Tuning a minibinder against a CBS domain protein

The target is a CBS domain-containing protein from Chloroflexota.

Target sequence: MKKRHLTEVQDWMRENPVTITPDATLAEAQELMTEHEVRRLPVVENGELVGIITYSDILRQIPPLREEEEADHATVLLSQRTVGEVMTYSPITINPSATIQEAAERMLEYQVSGLPVVRNNKVVGIITESDIFRLVVESWAEE

Starting minibinder sequence: SLEEELKILRNLARILKKMFKRNKDYSEEERKYMIDGIKDLLDEMEEIEEEYGDSDILEEVMEIRKEIIEVLQ

Co-folded model of the target and the binder:
Amino acid sequence: MKKRHLTEVQDWMRENPVTITPDATLAEAQELMTEHEVRRLPVVENGELVGIITYSDILRQIPPLREEEEADHATVLLSQRTVGEVMTYSPITINPSATIQEAAERMLEYQVSGLPVVRNNKVVGIITESDIFRLVVESWAEE
Amino acid sequence: SLEEELKILRNLARILKKMFKRNKDYSEEERKYMIDGIKDLLDEMEEIEEEYGDSDILEEVMEIRKEIIEVLQ
């Protein structure tokens, strides 16, 4: 029987994630998510976590567009709103010394697919459902 | 302990099911890799059932295997 690792969040998290400020625009948030291939950004102000914004949060700000509508129209709409106006305040977080099991339980309980990893209200990482899946796969592939 | 490992496996099965249902976020190769991982979990649960088939944890082991099978559905 292969051993399942009871590992800490800090062993599997993405360290030093890309973050954004509350006064950035939604257009800037979307561009940053695309550039770094992430679907969520911790929102940081004065070095401390104040919120989280997801790709879905941004999409909900765009009314349904006709096929022939321009990408410029969506960009204009997203440039008119800020991250702070849309973000989830005081998001659910997890400690870097918590176990992967605890992270999975929090994702299920709070119905989120990713958690900012926080020590003393400072973002040190982010962990997602795909990170947990990668743990399962790599644990079997390696040993 | 076995009880702790079973709890972890159950939580992983729930997460894998949720992720697998979001299929459009994964390539065909990623999906195949996920399916292979789920099959390995099923093999592990079967081994546990064979080893502990006479113990009072058997019902929990069977329930966890059922949850893992549901990931593929």
């Amino acid at each position: 029987m292969k051993k399942r690792h009871l590992t800490e969040v800090q062993d599997w998290m993405r360290e030093n994630p890309v973050t954004i400020t509350p006064d950035a625009t939604l257009a800037e948030a979307q561009e940053l998510m695309t550039e770094h291939e992430v679907r969520r950004l911790p929102v940081v102000e004065n070095g401390e976590l104040v919120g989280i914004i997801t790709y879905s949060d941004i999409l909900r700000q765009i009314p349904p567009l006709r096929e022939e509508e321009e990408a410029d129209h969506a960009t204009v709409l997203l440039s008119q709103r800020t991250v702070g106006e849309v973000m989830t305040y005081s998001p659910i977080t997890i400690n870097p010394s918590a176990t992967i099991q605890e992270a999975a339980e929090r994702m299920l309980e709070y119905q989120v697919s990713g958690l900012p990893v926080v020590r003393n209200n400072k973002v040190v990482g982010i962990i997602t459902e795909s990170d947990i899946f990668r743990l399962v796969v790599e644990s079997w592939a390696e040993e | 302990s076995l009880e702790e490992e079973l709890k972890i496996l159950r939580n992983l099965a729930r997460i894998l099911k949720k992720m697998f249902k979001r299929n459009k976020d994964y390539s065909e190769e990623e999906r195949k890799y996920m399916i292979d991982g789920i099959k390995d979990l099923l093999d592990e649960m079967e081994e546990i059932e064979e080893e502990y088939g006479d113990s009072d944890i058997l019902e929990e082991v069977m329930e966890i295997r059922k949850e893992i099978i549901e990931v593929l559905q």

All structures and outcomes here are computed predictions rather than measurements, and real binding may differ.

Round 1. What happens with L12A in the binder's first helix and L41Y in its second? The model cannot place the starting design reliably on the target, so neither leucine has known contacts.

Result: The variant scores below the start, which remains the current lead. Its placement is also uncertain, leaving no contacts to explain the drop.

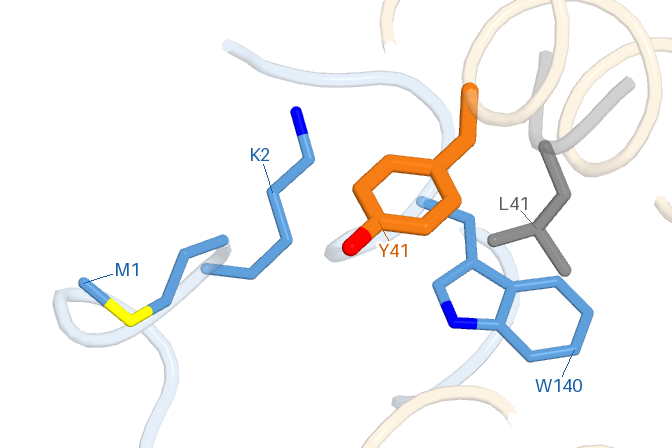
L41Y near target M1, K2 and W140, with the old binder laid onto the new pose (old side chain gray, new one orange, target residues blue). Here and below, any dashes link polar atoms that lie close in one sampled model; some don't hold up in repeat predictions, and the text doesn't count them.

Round 2. How do E5L and L16K in the first helix fare alongside E47D in the second? None of the original residues has an established partner.

Result: This design is inferior by the score and is dropped. It has no dependable pose either, so the effects of moving charge and hydrophobic surface around cannot be traced.

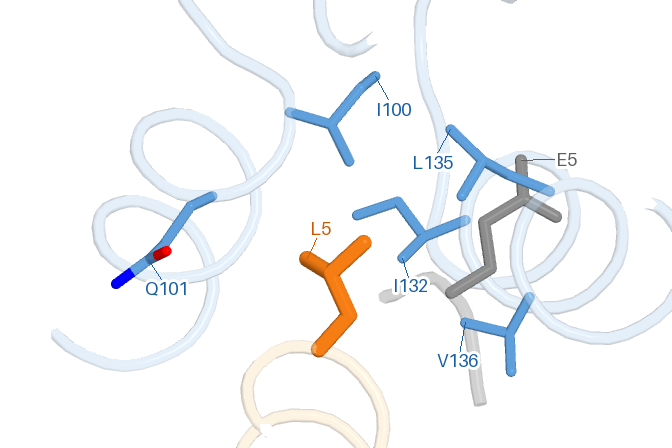
E5L near target I100, Q101, I132 and V136, with the old binder laid onto the new pose.

Round 3. What about I8Y, which puts an aromatic ring on the first helix, with E47R, which reverses a charge on the second? The old contacts are again unknown.

Result: The pair scores about level with the current lead and is not kept. Where the binder sits remains unresolved.

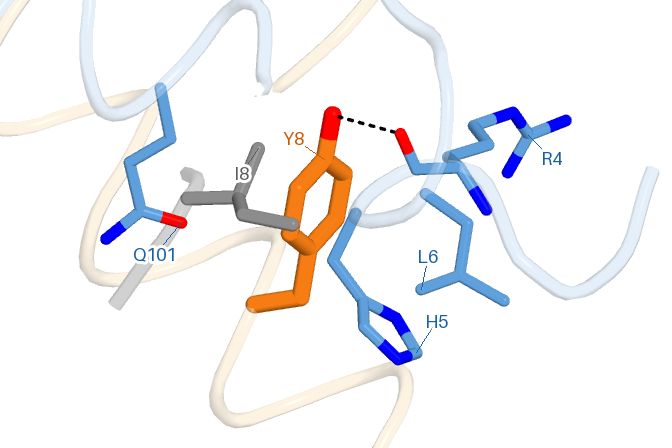
I8Y with target R4, H5, L6 and Q101.

Round 4. What comes of shortening three first-helix side chains with E4T, I15V and M19S? No partners can be assigned to the originals.

Result: By the score, the variant is inferior, and the start stays. Less hydrophobic surface could matter, but without a trustworthy pose that is a guess.

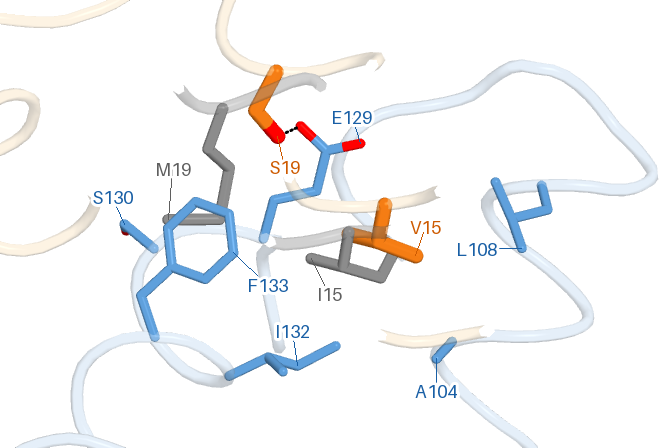
I15V and M19S with target A104, L108, E129, I132 and F133.

Round 5. How does the binder respond to I8K and N11H in the first helix plus M34V in the second? These positions also lack defined contacts.

Result: It scores below the current lead, and the mutations are discarded. The model still settles on no arrangement that could show why.

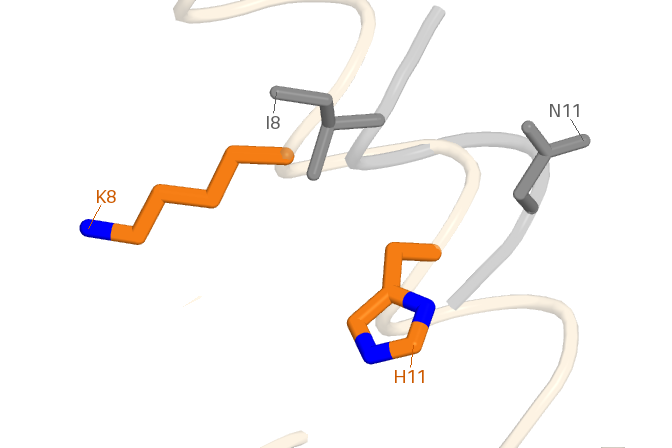
N11H and I8K, with the old binder laid onto the new pose and no target residue close enough to draw.

Round 6. What does I8Y do when paired with N23P, in the loop between the first two helices? Neither I8 nor N23 has a known partner.

Result: The design scores far above the start and becomes the current lead. It now has a credible pose, with binder Y8 nestled against target R4, H5, I100 and Q101, a mixed patch that plausibly suits a ring with a polar tip. P23 makes no consistent target contact. Yet I8Y brought no gain alongside E47R in round 3, so either proline helps, perhaps by stiffening the loop, or E47R masked the tyrosine's benefit.

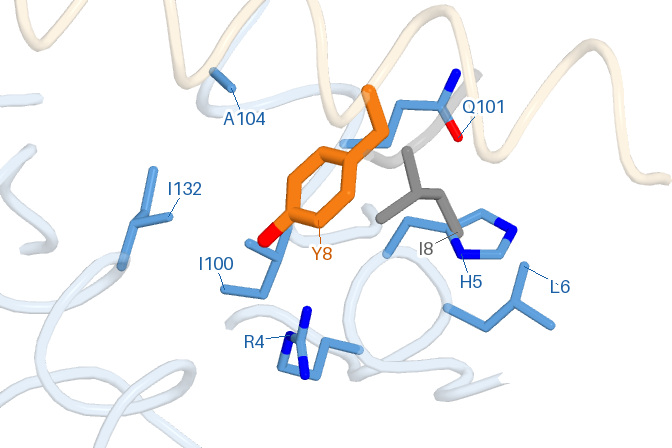
I8Y among target R4, H5, I100, Q101 and A104.

Round 7. What follows from E30T and M34L in the second helix? Binder E30 rests against target S130, while M34 touches S130 and F133.

Result: The variant is far inferior by the score and is set aside. The pose becomes unreliable again. Threonine is shorter than glutamate, uncharged and less suited to a helix, which may contribute, but this round cannot separate the two mutations.

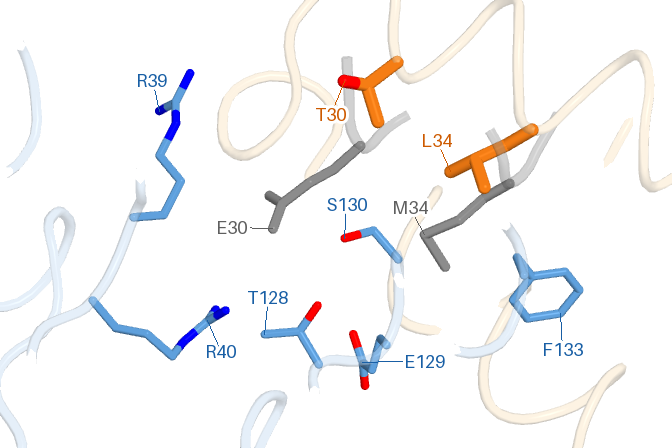
E30T and M34L with target R39, R40, S130 and F133.

Round 8. How about E30G with E47Y? These binder glutamates lie toward opposite ends of the second helix, E30 against target S130 and E47 against target W140.

Result: This pair scores far below the current lead, which stands. No convincing placement survives. Glycine removes the side chain that met S130 and may loosen the helix, though the bulky new tyrosine could also be responsible.

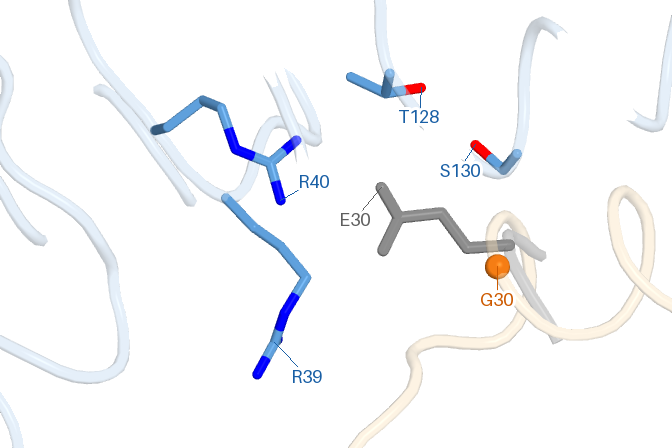
E30G near target R39, R40, T128 and S130, with the variant laid onto the earlier design's pose.

Round 9. What does L9I do alone? Binder L9, in the first helix, only grazes target R4, and isoleucine is the same size with different branching.

Result: L9I is superior by the score and joins the current lead. Binder I9 and E44 now lie against target M1, and binder E30 gains a salt bridge to target R39. A like-charge pairing of binder E29 with target E37 disappears, while one between binder R22 and target R60 appears. Binder Y8 loses its contact with target R4, and binder E4 its backbone hydrogen bond to target Q101. Such scattered changes suggest that the gain comes from the whole interface resettling.

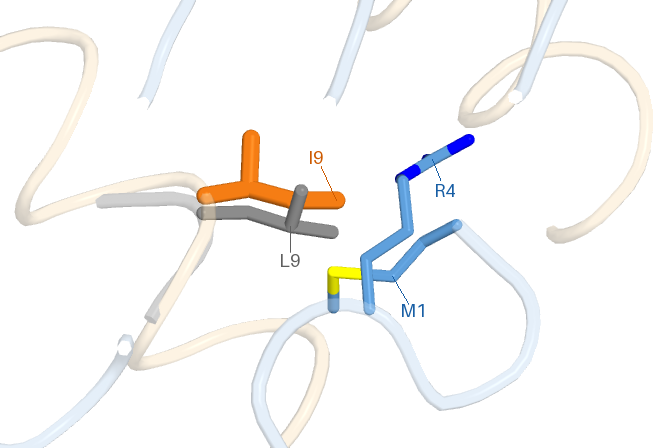
L9I with target M1 and R4.

Round 10. What happens with M34L and L41I, two conservative changes in the second helix? Binder M34 sits on target F133, and L41 on target V136.

Result: The score falls far below that of the current lead, and neither mutation is retained. The model can no longer place the binder with confidence. Isoleucine branches close to the backbone and may fit poorly against V136, although L41I is not tested alone.

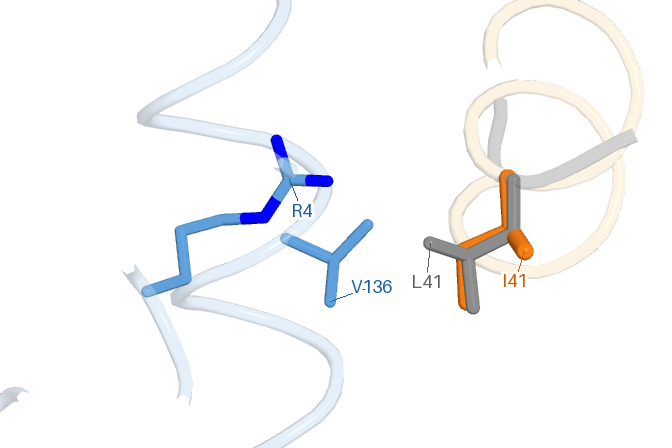
L41I near target R4 and V136, with the variant laid onto the earlier design's pose.

Round 11. How do Y33A, M34L and G37A work together on the second helix? Binder Y33 leans on target R134 and V137, M34 meets F133, and G37 just brushes F133, V136 and V137.

Result: The trio scores above the current lead and takes its place. The pose shifts, with L34 and A37 pressing on target F133 and A33 skimming it. In the first helix, binder E4 gains packing and a hydrogen bond with target H5, and E5 trades packing on H5 for a salt bridge to target R4. Binder L12 and I15 leave F133.

Removing the large ring may let the helices settle differently, while alanine at 37 could steady the helix and add a methyl group against F133. No single mutation can take the credit, but M34L is evidently tolerated here, despite appearing in two large losses.

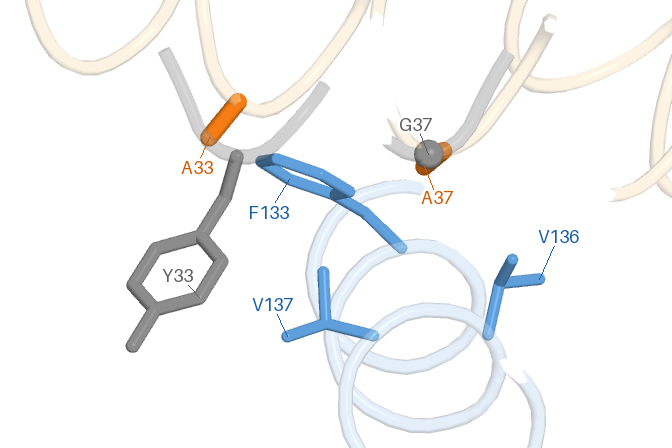
Y33A and G37A near target F133, V136 and V137, with the old binder laid onto the new pose.

Round 12. What is the effect of K7G, N11A and E47R? In the first helix, binder K7 touches target Q101 and forms a salt bridge with E105, and N11 rests on target L108. Binder E47 now has no regular partner.

Result: The score is essentially unchanged, so the current lead holds. G7 only grazes Q101, and A11 lightly meets target Q101, A104, E105 and L108. Binder R47 approaches the similarly positive target R4, and binder E4 loses its hydrogen bond to H5. The lost interactions seem dispensable here, or something offsets them.

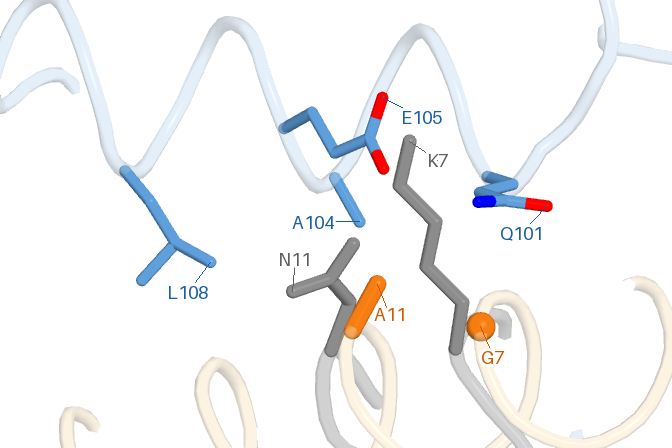
N11A and K7G with target Q101, A104, E105 and L108.

Round 13. What if K7G and N11A come with E4D instead? Binder E4 lies against target H5 and hydrogen-bonds to it, while K7 meets Q101 and E105, and N11 meets L108.

Result: This variant roughly ties with the current lead and is not adopted. The shorter D4 still touches H5 but lacks the hydrogen bond, and G7 and A11 again make only glancing contact. That bond therefore looks nonessential.

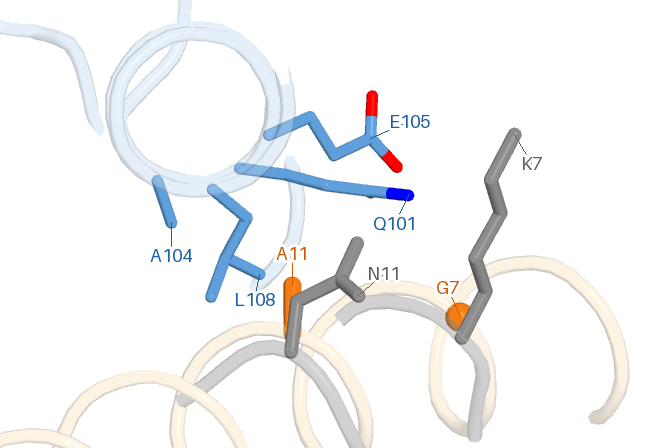
N11A and K7G beside target Q101, A104, E105 and L108.

Round 14. What does E30T do by itself? In the current lead, binder E30 has only faint contact with target F133.

Result: The mutant is far inferior by the score, so glutamate stays. T30 brushes F133 much as before, and the local contacts do not explain the loss. Farther away, binder E5 swaps its salt bridge with target R4 for packing on H5, and binder L16 loses target I132. Threonine may disturb the start of the second helix, or the negative charge may matter at a distance.

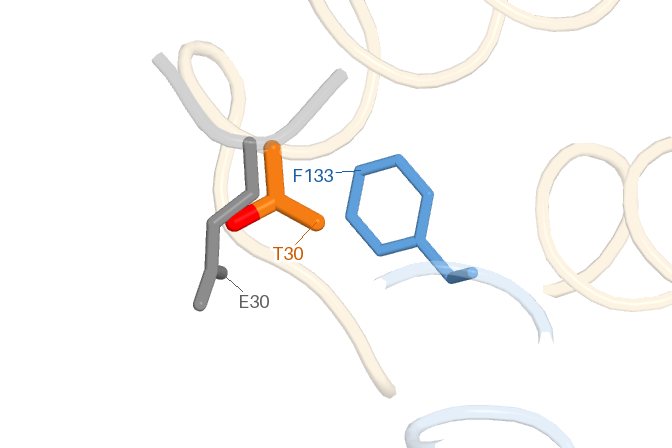
E30T with target F133.

Round 15. How do K7G and E47R fare with N11 left in place? Binder K7 contacts target Q101 and pairs with E105, whereas E47 has no lasting target contact.

Result: The design scores far below the current lead and is dropped, its pose no longer reliable. It differs from the round 12 variant only in lacking N11A. Alanine favors helices more than asparagine does, so it may have compensated for a flexible glycine one turn away.

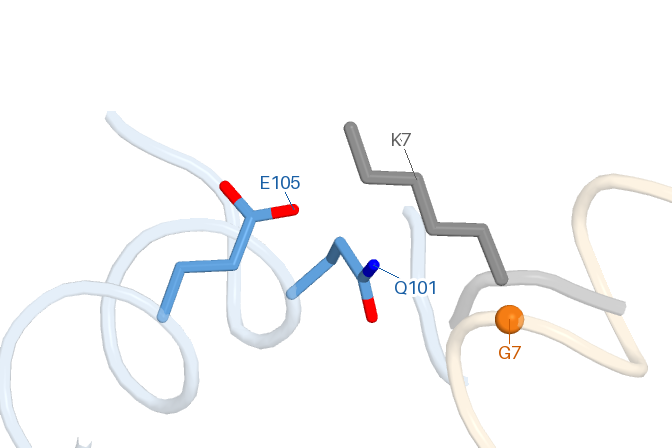
K7G with target Q101 and E105.

Round 16. What does N11A do alone? Binder N11 sits against target L108.

Result: It scores on a par with the current lead, and N11 is kept. A11 lightly touches target Q101, A104, E105 and L108, and binder K7 loses its salt bridge to E105. Alanine's benefit thus seems to depend on the mutations around it.

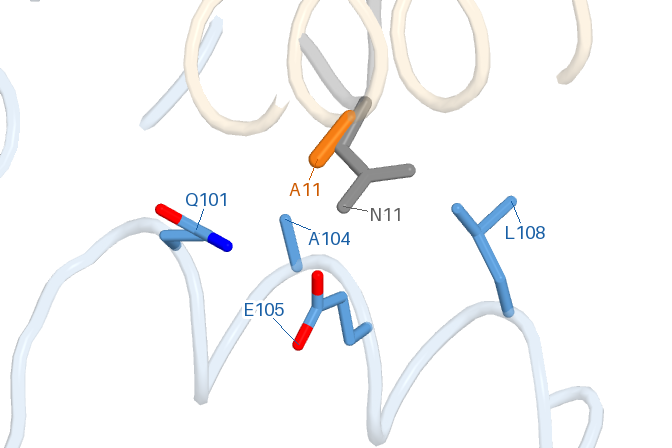
N11A with target Q101, A104, E105 and L108.

The best design overall comes from round 11 and carries I8Y, L9I, N23P, Y33A, M34L and G37A. It scores far above the start, and its interface is confidently predicted.

Final sequence: SLEEELKYIRNLARILKKMFKRPKDYSEEERKALIDAIKDLLDEMEEIEEEYGDSDILEEVMEIRKEIIEVLQ

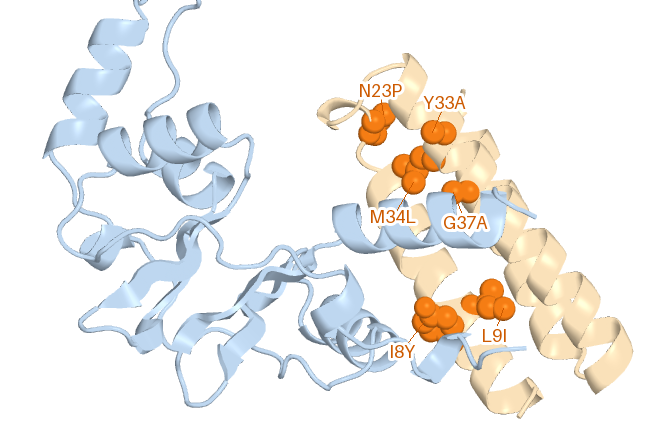
The whole final complex, with the target pale blue, the binder pale orange and side chains that differ from the start as orange spheres.

The predictions favor a binder with a hydrophobic face covering target I132, F133, V136 and W140. Binder I9, L12, I15, L16 and M19 supply it from the first helix, and L34, A37 and L41 from the second, with a small residue at 33 alongside. I15 also reaches target A104, M107 and L108. Tyrosine at binder position 8, favored together with proline at 23, fills the patch at target R4, H5, I100 and Q101.

Around that face, the modelled interface uses complementary polar groups. Acidic binder E5 and E44 pair with target R4, and binder E4 meets H5. Basic binder K18 and R22 pair with target E129, and K7 with E105, though that last bridge can go without a clear cost.

The predictions also favor keeping glutamate at binder position 30, where threonine alone is very costly despite the slight contact. The other warnings come from combinations: E30G with E47Y, L41I with M34L, and K7G with E47R unless alanine occupies position 11. Each introduces a glycine or a beta-branched residue into a helix, which suggests that well-formed helices matter to this interface along with the side chains that touch the target.